Researcher: The target is a SpoIIAA-like protein from Maricaulis, with this sequence: MAPKTCDILVDPAKQIALIDVFGAATIPCLMQAFGELGDHADWDPGFDIMILIGDAPGLESFTLATMEELQAFMRPWNQANRTGARPRTAFVCPDDLKRVIAELWAAMNSPDHWPVEIGVFVTRRQAASWLAQAPL

The starting design is a nanobody: EVQVVESGGGLVQPGGSLRLSCAASGFPSGFSGLDIGWYRQAPGNQHERVAIIFDNGGTGYPDSVKGRFTISRDNAKNTGYLQMNSLKSEDTAVYYCAARDAEYDDRQYWGQGTQVTVSS

A model of the two together, with the target as the first chain:
Amino acid sequence: MAPKTCDILVDPAKQIALIDVFGAATIPCLMQAFGELGDHADWDPGFDIMILIGDAPGLESFTLATMEELQAFMRPWNQANRTGARPRTAFVCPDDLKRVIAELWAAMNSPDHWPVEIGVFVTRRQAASWLAQAPL
Amino acid sequence: EVQVVESGGGLVQPGGSLRLSCAASGFPSGFSGLDIGWYRQAPGNQHERVAIIFDNGGTGYPDSVKGRFTISRDNAKNTGYLQMNSLKSEDTAVYYCAARDAEYDDRQYWGQGTQVTVSS
């Protein structure tokens, strides 16, 4: 088992779940984090998700094949665990290279096929502002 | 100017306890708007995060310290704390406090570290 590299914080007051990636961002660790979130007592399928990448290593080693592997996990996970009208996932990536990878992920998971909208931001403040914008 | 300063390190016997303090100041959102984390590094090893307390009070720990370490904060004193109980020789490391402003940017600011040595 790889060392834990993510912490989960569910904030019911803000209706957001936070995945704080503080170590290597590997596919198994990300899958484990989402598994923990789905089983979290305070998780609500209507909450949005914010993922803090920070300076975590590992995203730079992602290939198309590893992204496809993660996608194969995330599709059924999202279907089972996200039933809100407009679920959103925000990535916070200060590093330029990691942000390009997150943007590629967003493009591969177009909302035309899925109701989940993905945003990519430099700061948590920007991500939080985007998540606070309800669809009126 | 941002400052992050740790204190409380020292020498302790196995099974003993220490409490580390982290004073953080100069952040735009004030202390109450910070996430406070504790990391450690033993020689030849990578940094390991051993505790996090988010601005809303939620906490996280790796399995290696869960149940033995407790992170807390006192916003009135602009100080975070790491209570370390049941210390083992493998807990020997330099411990660093890291603070980030959850409402401004996600840049982490690090203290200089405090040595914790667990030895009989």

How does it sit on the target?

Modeller: Everything said here about structures and binding comes from computation, not measurement. Residues are numbered sequentially along each chain, without an antibody scheme.

On the target's strands, the binder's CDR2 residue F54 rests against L9, L18 and D20, while its N56 touches L9 and hydrogen-bonds to D11. Binder framework residue R49 forms salt bridges with target D7 and D20 and lies against F22. In CDR3, R100 also pairs with target D20, and E103 pairs with target K14. On a target helix, R124 makes salt bridges with the binder's D35 and D106.

Researcher: Taking that as the template, does D106N improve complementarity at the interface?

Modeller: No, predicted binding is about the same, so the template stays. This CDR3 residue gives up its salt bridge and packing with target R124, and instead hydrogen-bonds to the backbone of target I53 and touches P94. Binder A102 also gains a backbone hydrogen bond to R124. The new contacts may offset the loss.

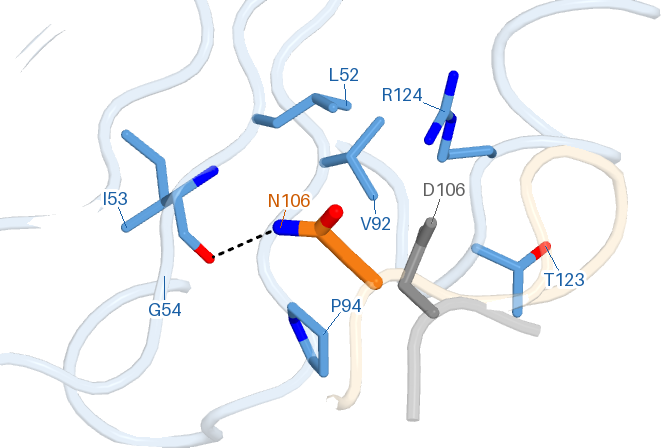
D106N is shown near target I53, P94 and R124, with the old side chain gray, the new one orange and target residues blue. Only one of the repeated predictions is pictured each time, with dashes for its possible hydrogen bonds; the text counts only contacts that most of the models share.

Researcher: If D35E were adopted, would it be worth keeping?

Modeller: No, predicted binding declines sharply. D35, in CDR1, pairs with target R124, and the mutant cannot be placed reliably on the target. Glutamate keeps the charge but is one carbon longer, which suggests that this site needs precise geometry.

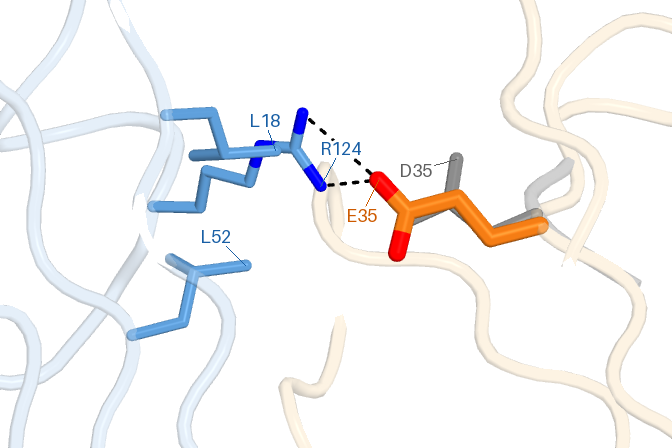
D35E is shown with target L18, L52 and R124.

Researcher: Would ordering G60D give me a better binder?

Modeller: No, it is predicted to be a worse one. The CDR2 glycine only grazes target D7. Aspartate gains a salt bridge to target K4 and a hydrogen bond to the I8 backbone, but presses its negative charge against D7. Binder E103 also loses its bridge to target K14. Those costs may outweigh the gains.

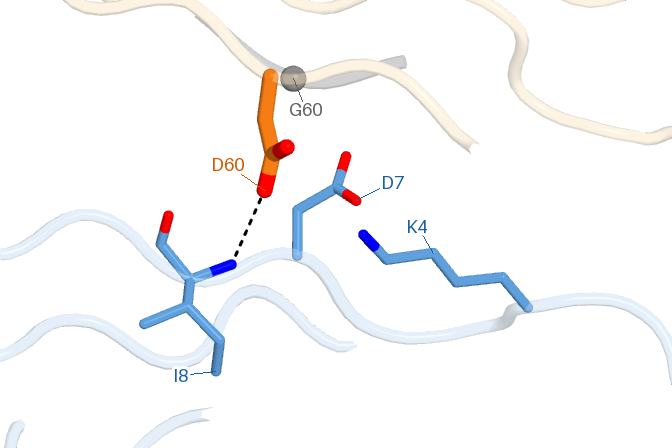
G60D is shown with target K4, D7 and I8.

Researcher: If we introduced D106Y, should we expect an improvement?

Modeller: No, expect a decline. Tyrosine lies against target L52, P94 and R124, but the salt bridge to R124 goes, as does the one between binder E103 and target K14. Since asparagine gives up the R124 bridge harmlessly, the ring's bulk is a likelier cause than the missing charge.

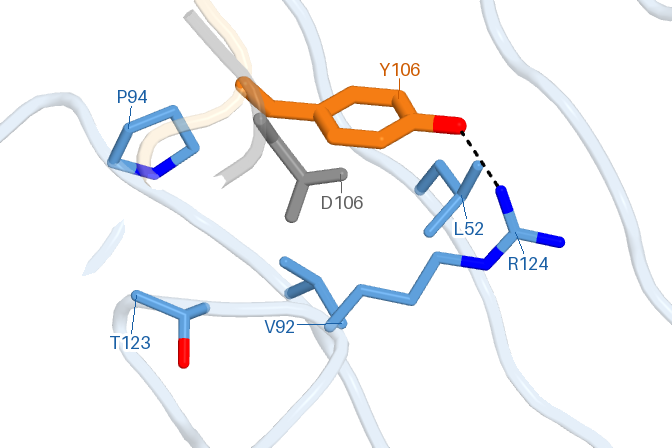
D106Y is shown with target L52, P94 and R124.

Researcher: Do G60L and D106G together improve the fit?

Modeller: Yes, predicted binding improves, and this mutant becomes the template. Leucine reaches across target D7, I8 and L9, where glycine offered little. G106 drops the bridge to target R124 and only brushes the target's G54, D55 and P94.

The pose also shifts. Binder D55 now pairs with R124, binder E103 leaves target K14 and settles against R125, and binder K66 is no longer near the like charge of target K4. With so much changing at once, neither mutation can take the credit alone.

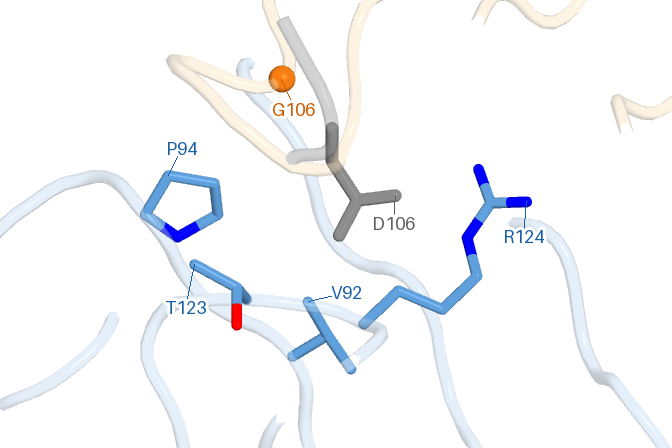
D106G is shown with target V92, P94, T123 and R124.

Researcher: Would D55G with T59S be worth keeping?

Modeller: No, modelled binding declines. In CDR2, binder D55 loses its salt bridge to target R124, and position 59 loses a faint contact with target L9. Neither new residue keeps a stable contact. The lost bridge or a more flexible loop could contribute, but this pair does not separate the causes.

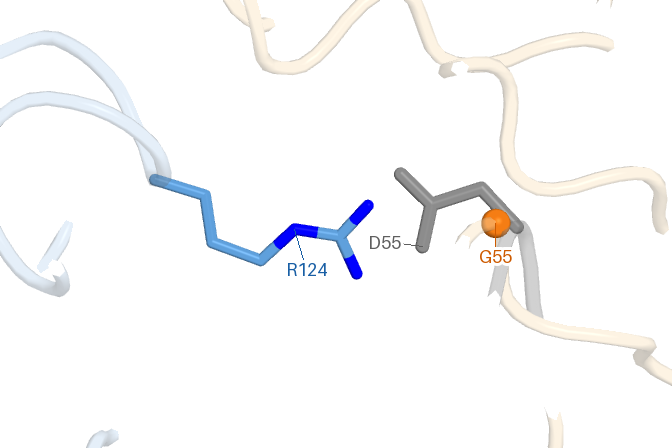
Binder mutation D55G is shown with target R124.

Researcher: Would L60V give me a better binder than I have now?

Modeller: Yes, it is predicted to be better, and it becomes the template. Leucine touches target D7, I8 and L9, whereas valine here touches only D7. The contacts do not explain the gain, though a compact, branched side chain may sit more easily against this strand.

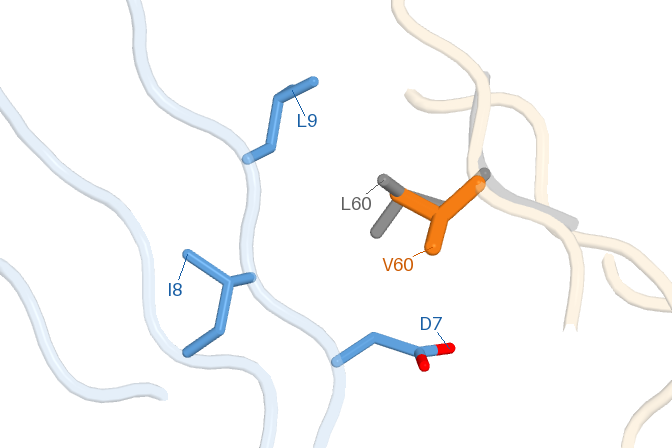
L60V is shown with target D7, I8 and L9.

Researcher: Should we expect D55S to improve the binder?

Modeller: No, expect no meaningful change, and the template keeps aspartate. Serine trades the salt bridge with target R124 for a glancing contact. That bridge therefore looks dispensable here, and its loss alone is a doubtful explanation for the decline with D55G and T59S.

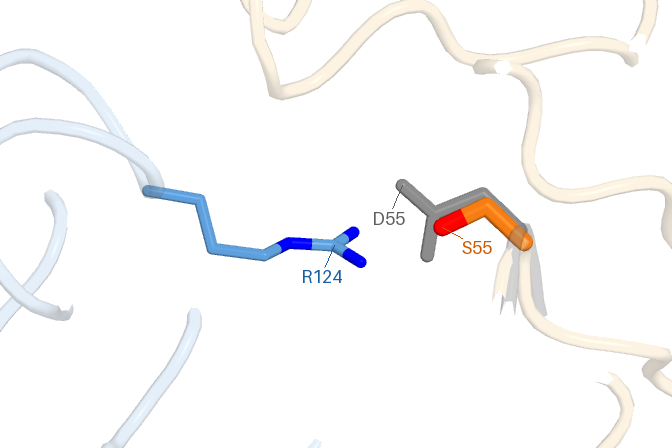
Binder mutation D55S is shown with target R124.

Researcher: Does E103D improve complementarity with the target?

Modeller: Yes, computed binding improves, and the mutation joins the template. Both acids lie against target R125 and hydrogen-bond to its backbone, but aspartate adds a salt bridge to it. Binder R100 also ceases to sit close to the like charge of target R124. The shorter side chain seems to place its charge better against this basic helix.

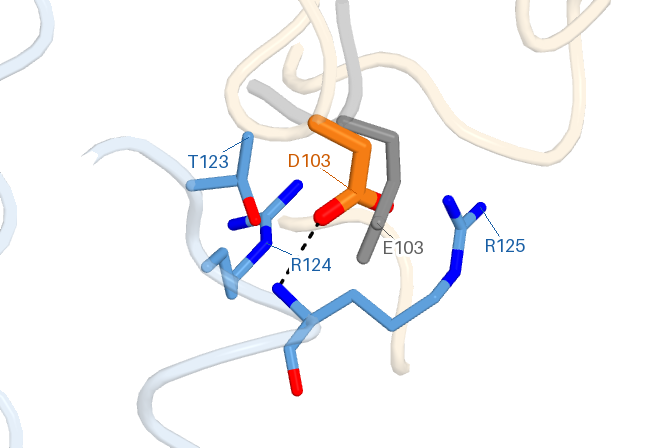
E103D is shown with target T123, R124 and R125.

Researcher: If F54K were adopted, would it be worth keeping?

Modeller: No, predicted binding falls steeply. Phenylalanine covers target L9, L18 and D20, and with lysine no dependable binding arrangement emerges. Although lysine could in principle pair with D20, it is probably a poor substitute for a ring over two leucines.

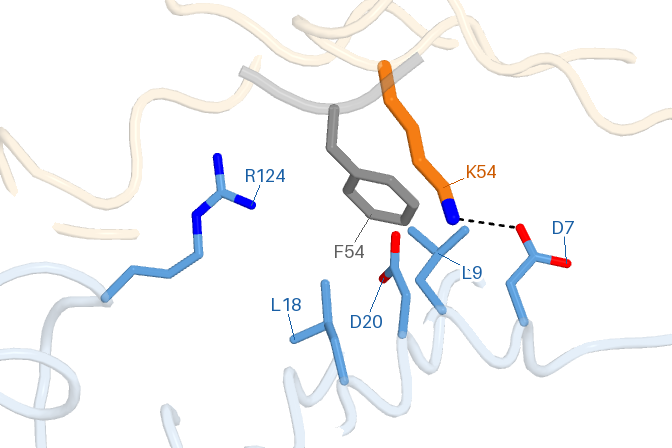
F54K is shown with target L9, L18 and D20.

Researcher: Would ordering F54Y give me a better binder?

Modeller: No, the prediction is an equivalent binder, so phenylalanine stays. Tyrosine preserves the packing against target L9, L18 and D20 and adds a hydrogen bond to D20. The ring appears to do the work, and the new bond may only repay the cost of taking the hydroxyl out of water.

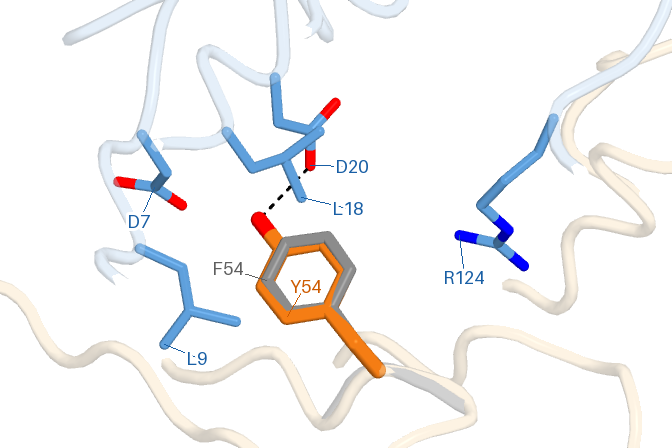
F54Y is shown with target L9, L18 and D20.

Researcher: If we introduced G58L, should we expect an improvement?

Modeller: No, expect much the same binding, and the template is unchanged. This CDR2 glycine hardly reaches target L9, while leucine rests against both L9 and D11. There seems to be room for a side chain, but little reward for filling it.

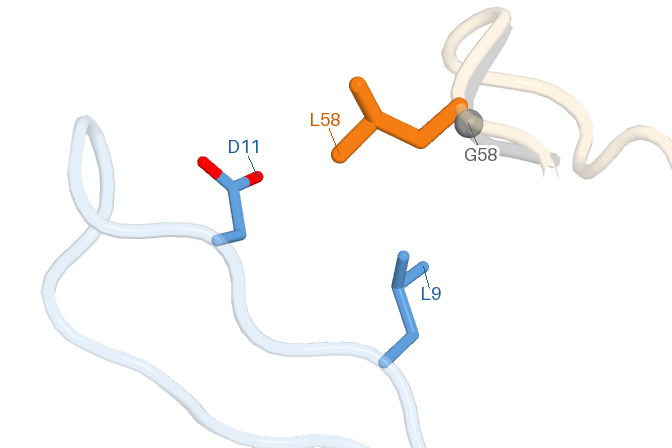
G58L is shown with target L9 and D11.

Researcher: Does T59A improve the interface?

Modeller: No, predicted binding is essentially unchanged, and threonine stays. Both residues only skim target L9, so threonine's hydroxyl and branching probably contribute little.

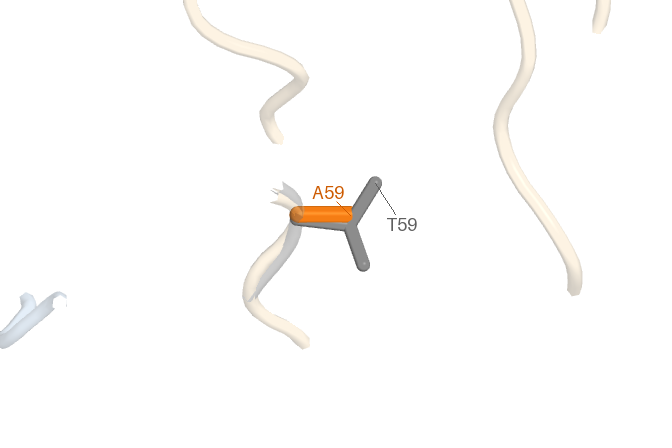
T59A is shown with no target residue close enough to draw.

Researcher: Would G33R together with R107K be worth keeping?

Modeller: Not especially; modelled binding barely changes, and neither is carried forward. In CDR1, position 33 keeps its backbone hydrogen bond to target R124, though arginine brings positive charge near R124 and R125. In CDR3, lysine lies against the target's D55 just as arginine does. The preserved contacts may explain why the pair is tolerated.

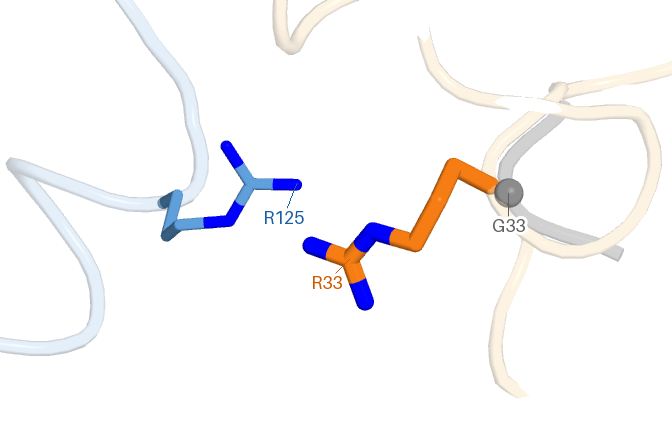
G33R is shown with target R125.

Researcher: Would G58D give me a better binder?

Modeller: No, a worse one is predicted. Aspartate makes fuller contact with target L9 than glycine does, but sits near the negative charge of target D11. Binder R100 again comes close to target R124, and binder V60 loses a contact with L9 that it has in the current template. Since leucine is tolerated at 58, charge is a likelier problem than size.

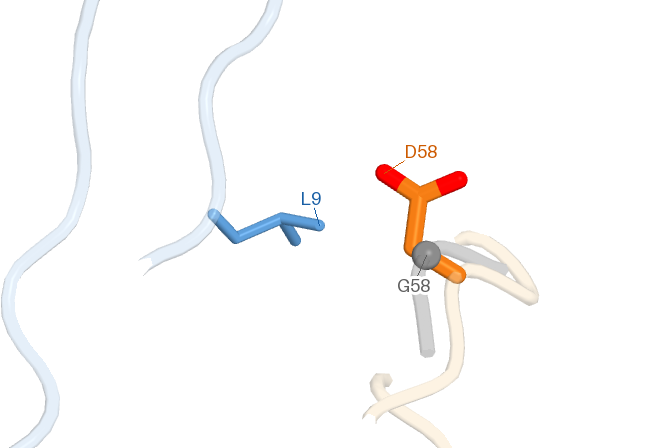
G58D is shown with target L9.

Researcher: Should we expect the binder to improve with D35T?

Modeller: No, expect a large decline. Threonine removes the charge that pairs with target R124, and the mutant has no trustworthy placement on the target. Taken with D35E, this suggests that both the charge and the length of aspartate matter.

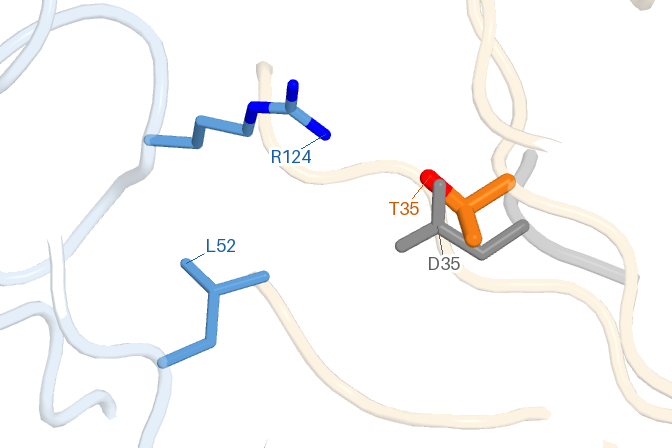
D35T is shown with target L52 and R124.

Researcher: Do V60S and D103E together improve complementarity?

Modeller: No, predicted binding is far worse. Serine touches and hydrogen-bonds to target D7 but lacks valine's contact with L9. Glutamate still lies against target R125, without the salt bridge or the hydrogen bond to its backbone. Elsewhere, binder Y39 and Q46 lose their contacts with target F22 and P3, binder R100 nears target R124, and binder N56 gains a hydrogen bond to target D11. Reversing the helpful E103D probably contributes, but serine's share is not isolated.

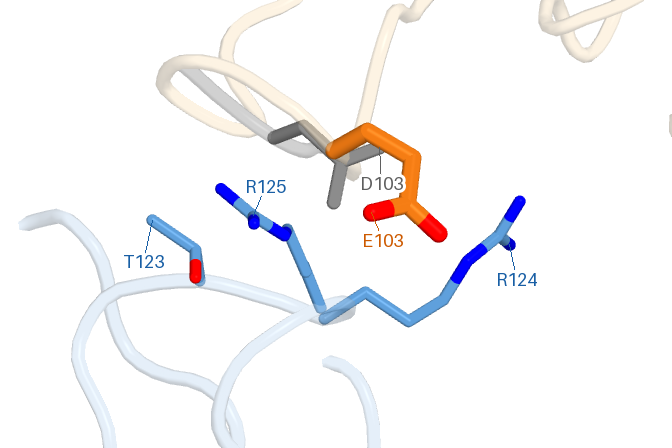
D103E is shown with target T123, R124 and R125.

Researcher: If A102Q were adopted, would it be worth keeping?

Modeller: Not especially; predicted binding hardly moves, so alanine stays. Either residue at this CDR3 position rests against target R124 and shares a backbone-to-backbone hydrogen bond with it. Glutamine also reaches target L52, to no evident benefit, so the backbone may matter more than the side chain.

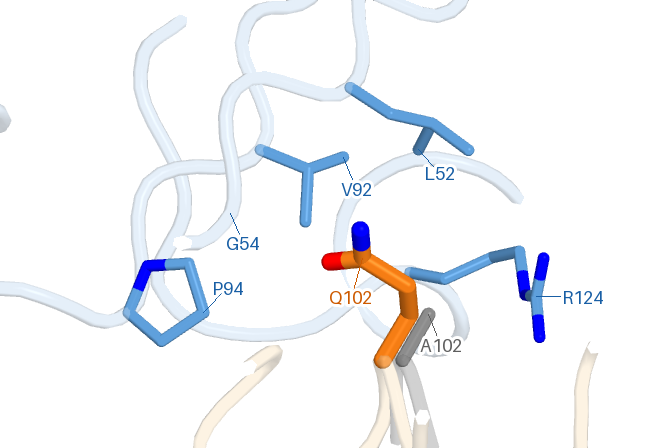
A102Q is shown with target L52, P94 and R124.

Researcher: Which design is best overall?

Modeller: The template carrying G60V, E103D and D106G relative to the start. It is predicted to bind far better than the starting design, and its interface is modelled with confidence. Its sequence is: EVQVVESGGGLVQPGGSLRLSCAASGFPSGFSGLDIGWYRQAPGNQHERVAIIFDNGGTVYPDSVKGRFTISRDNAKNTGYLQMNSLKSEDTAVYYCAARDADYDGRQYWGQGTQVTVSS

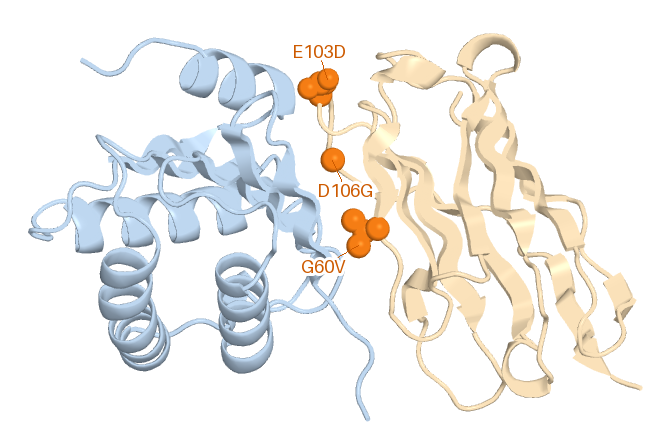
The whole final complex is shown with the target pale blue, the binder pale orange and the side chains that differ from the start as orange spheres.

Researcher: What does this target want from a binder?

Modeller: The predictions favor short acidic side chains facing its basic helix, with binder D35 on target R124 and binder D103 on target R125. Backbone hydrogen bonds from binder G33 and A102 also hold R124.

On the strands, they favor an aromatic ring at binder position 54, phenylalanine or tyrosine, over target L9 and L18. They also favor a compact hydrophobic residue at binder 60, with valine the best tried, beside target D7 and L9. Binder R49 pairs with target D7 and D20, and binder R100 with D20, although no mutant tests either arginine. Glycine at binder 106 belongs to the best design, but its own contribution is unresolved.

They argue against replacing the binder's D35, even with glutamate, and against lysine at 54, tyrosine at 106, or aspartate at 58 or 60, beside the target's own acids. Extra contacts from larger residues at binder 58 and 102 bring no predicted gain, so matching charge and side-chain length looks more useful here than simply touching more of the target.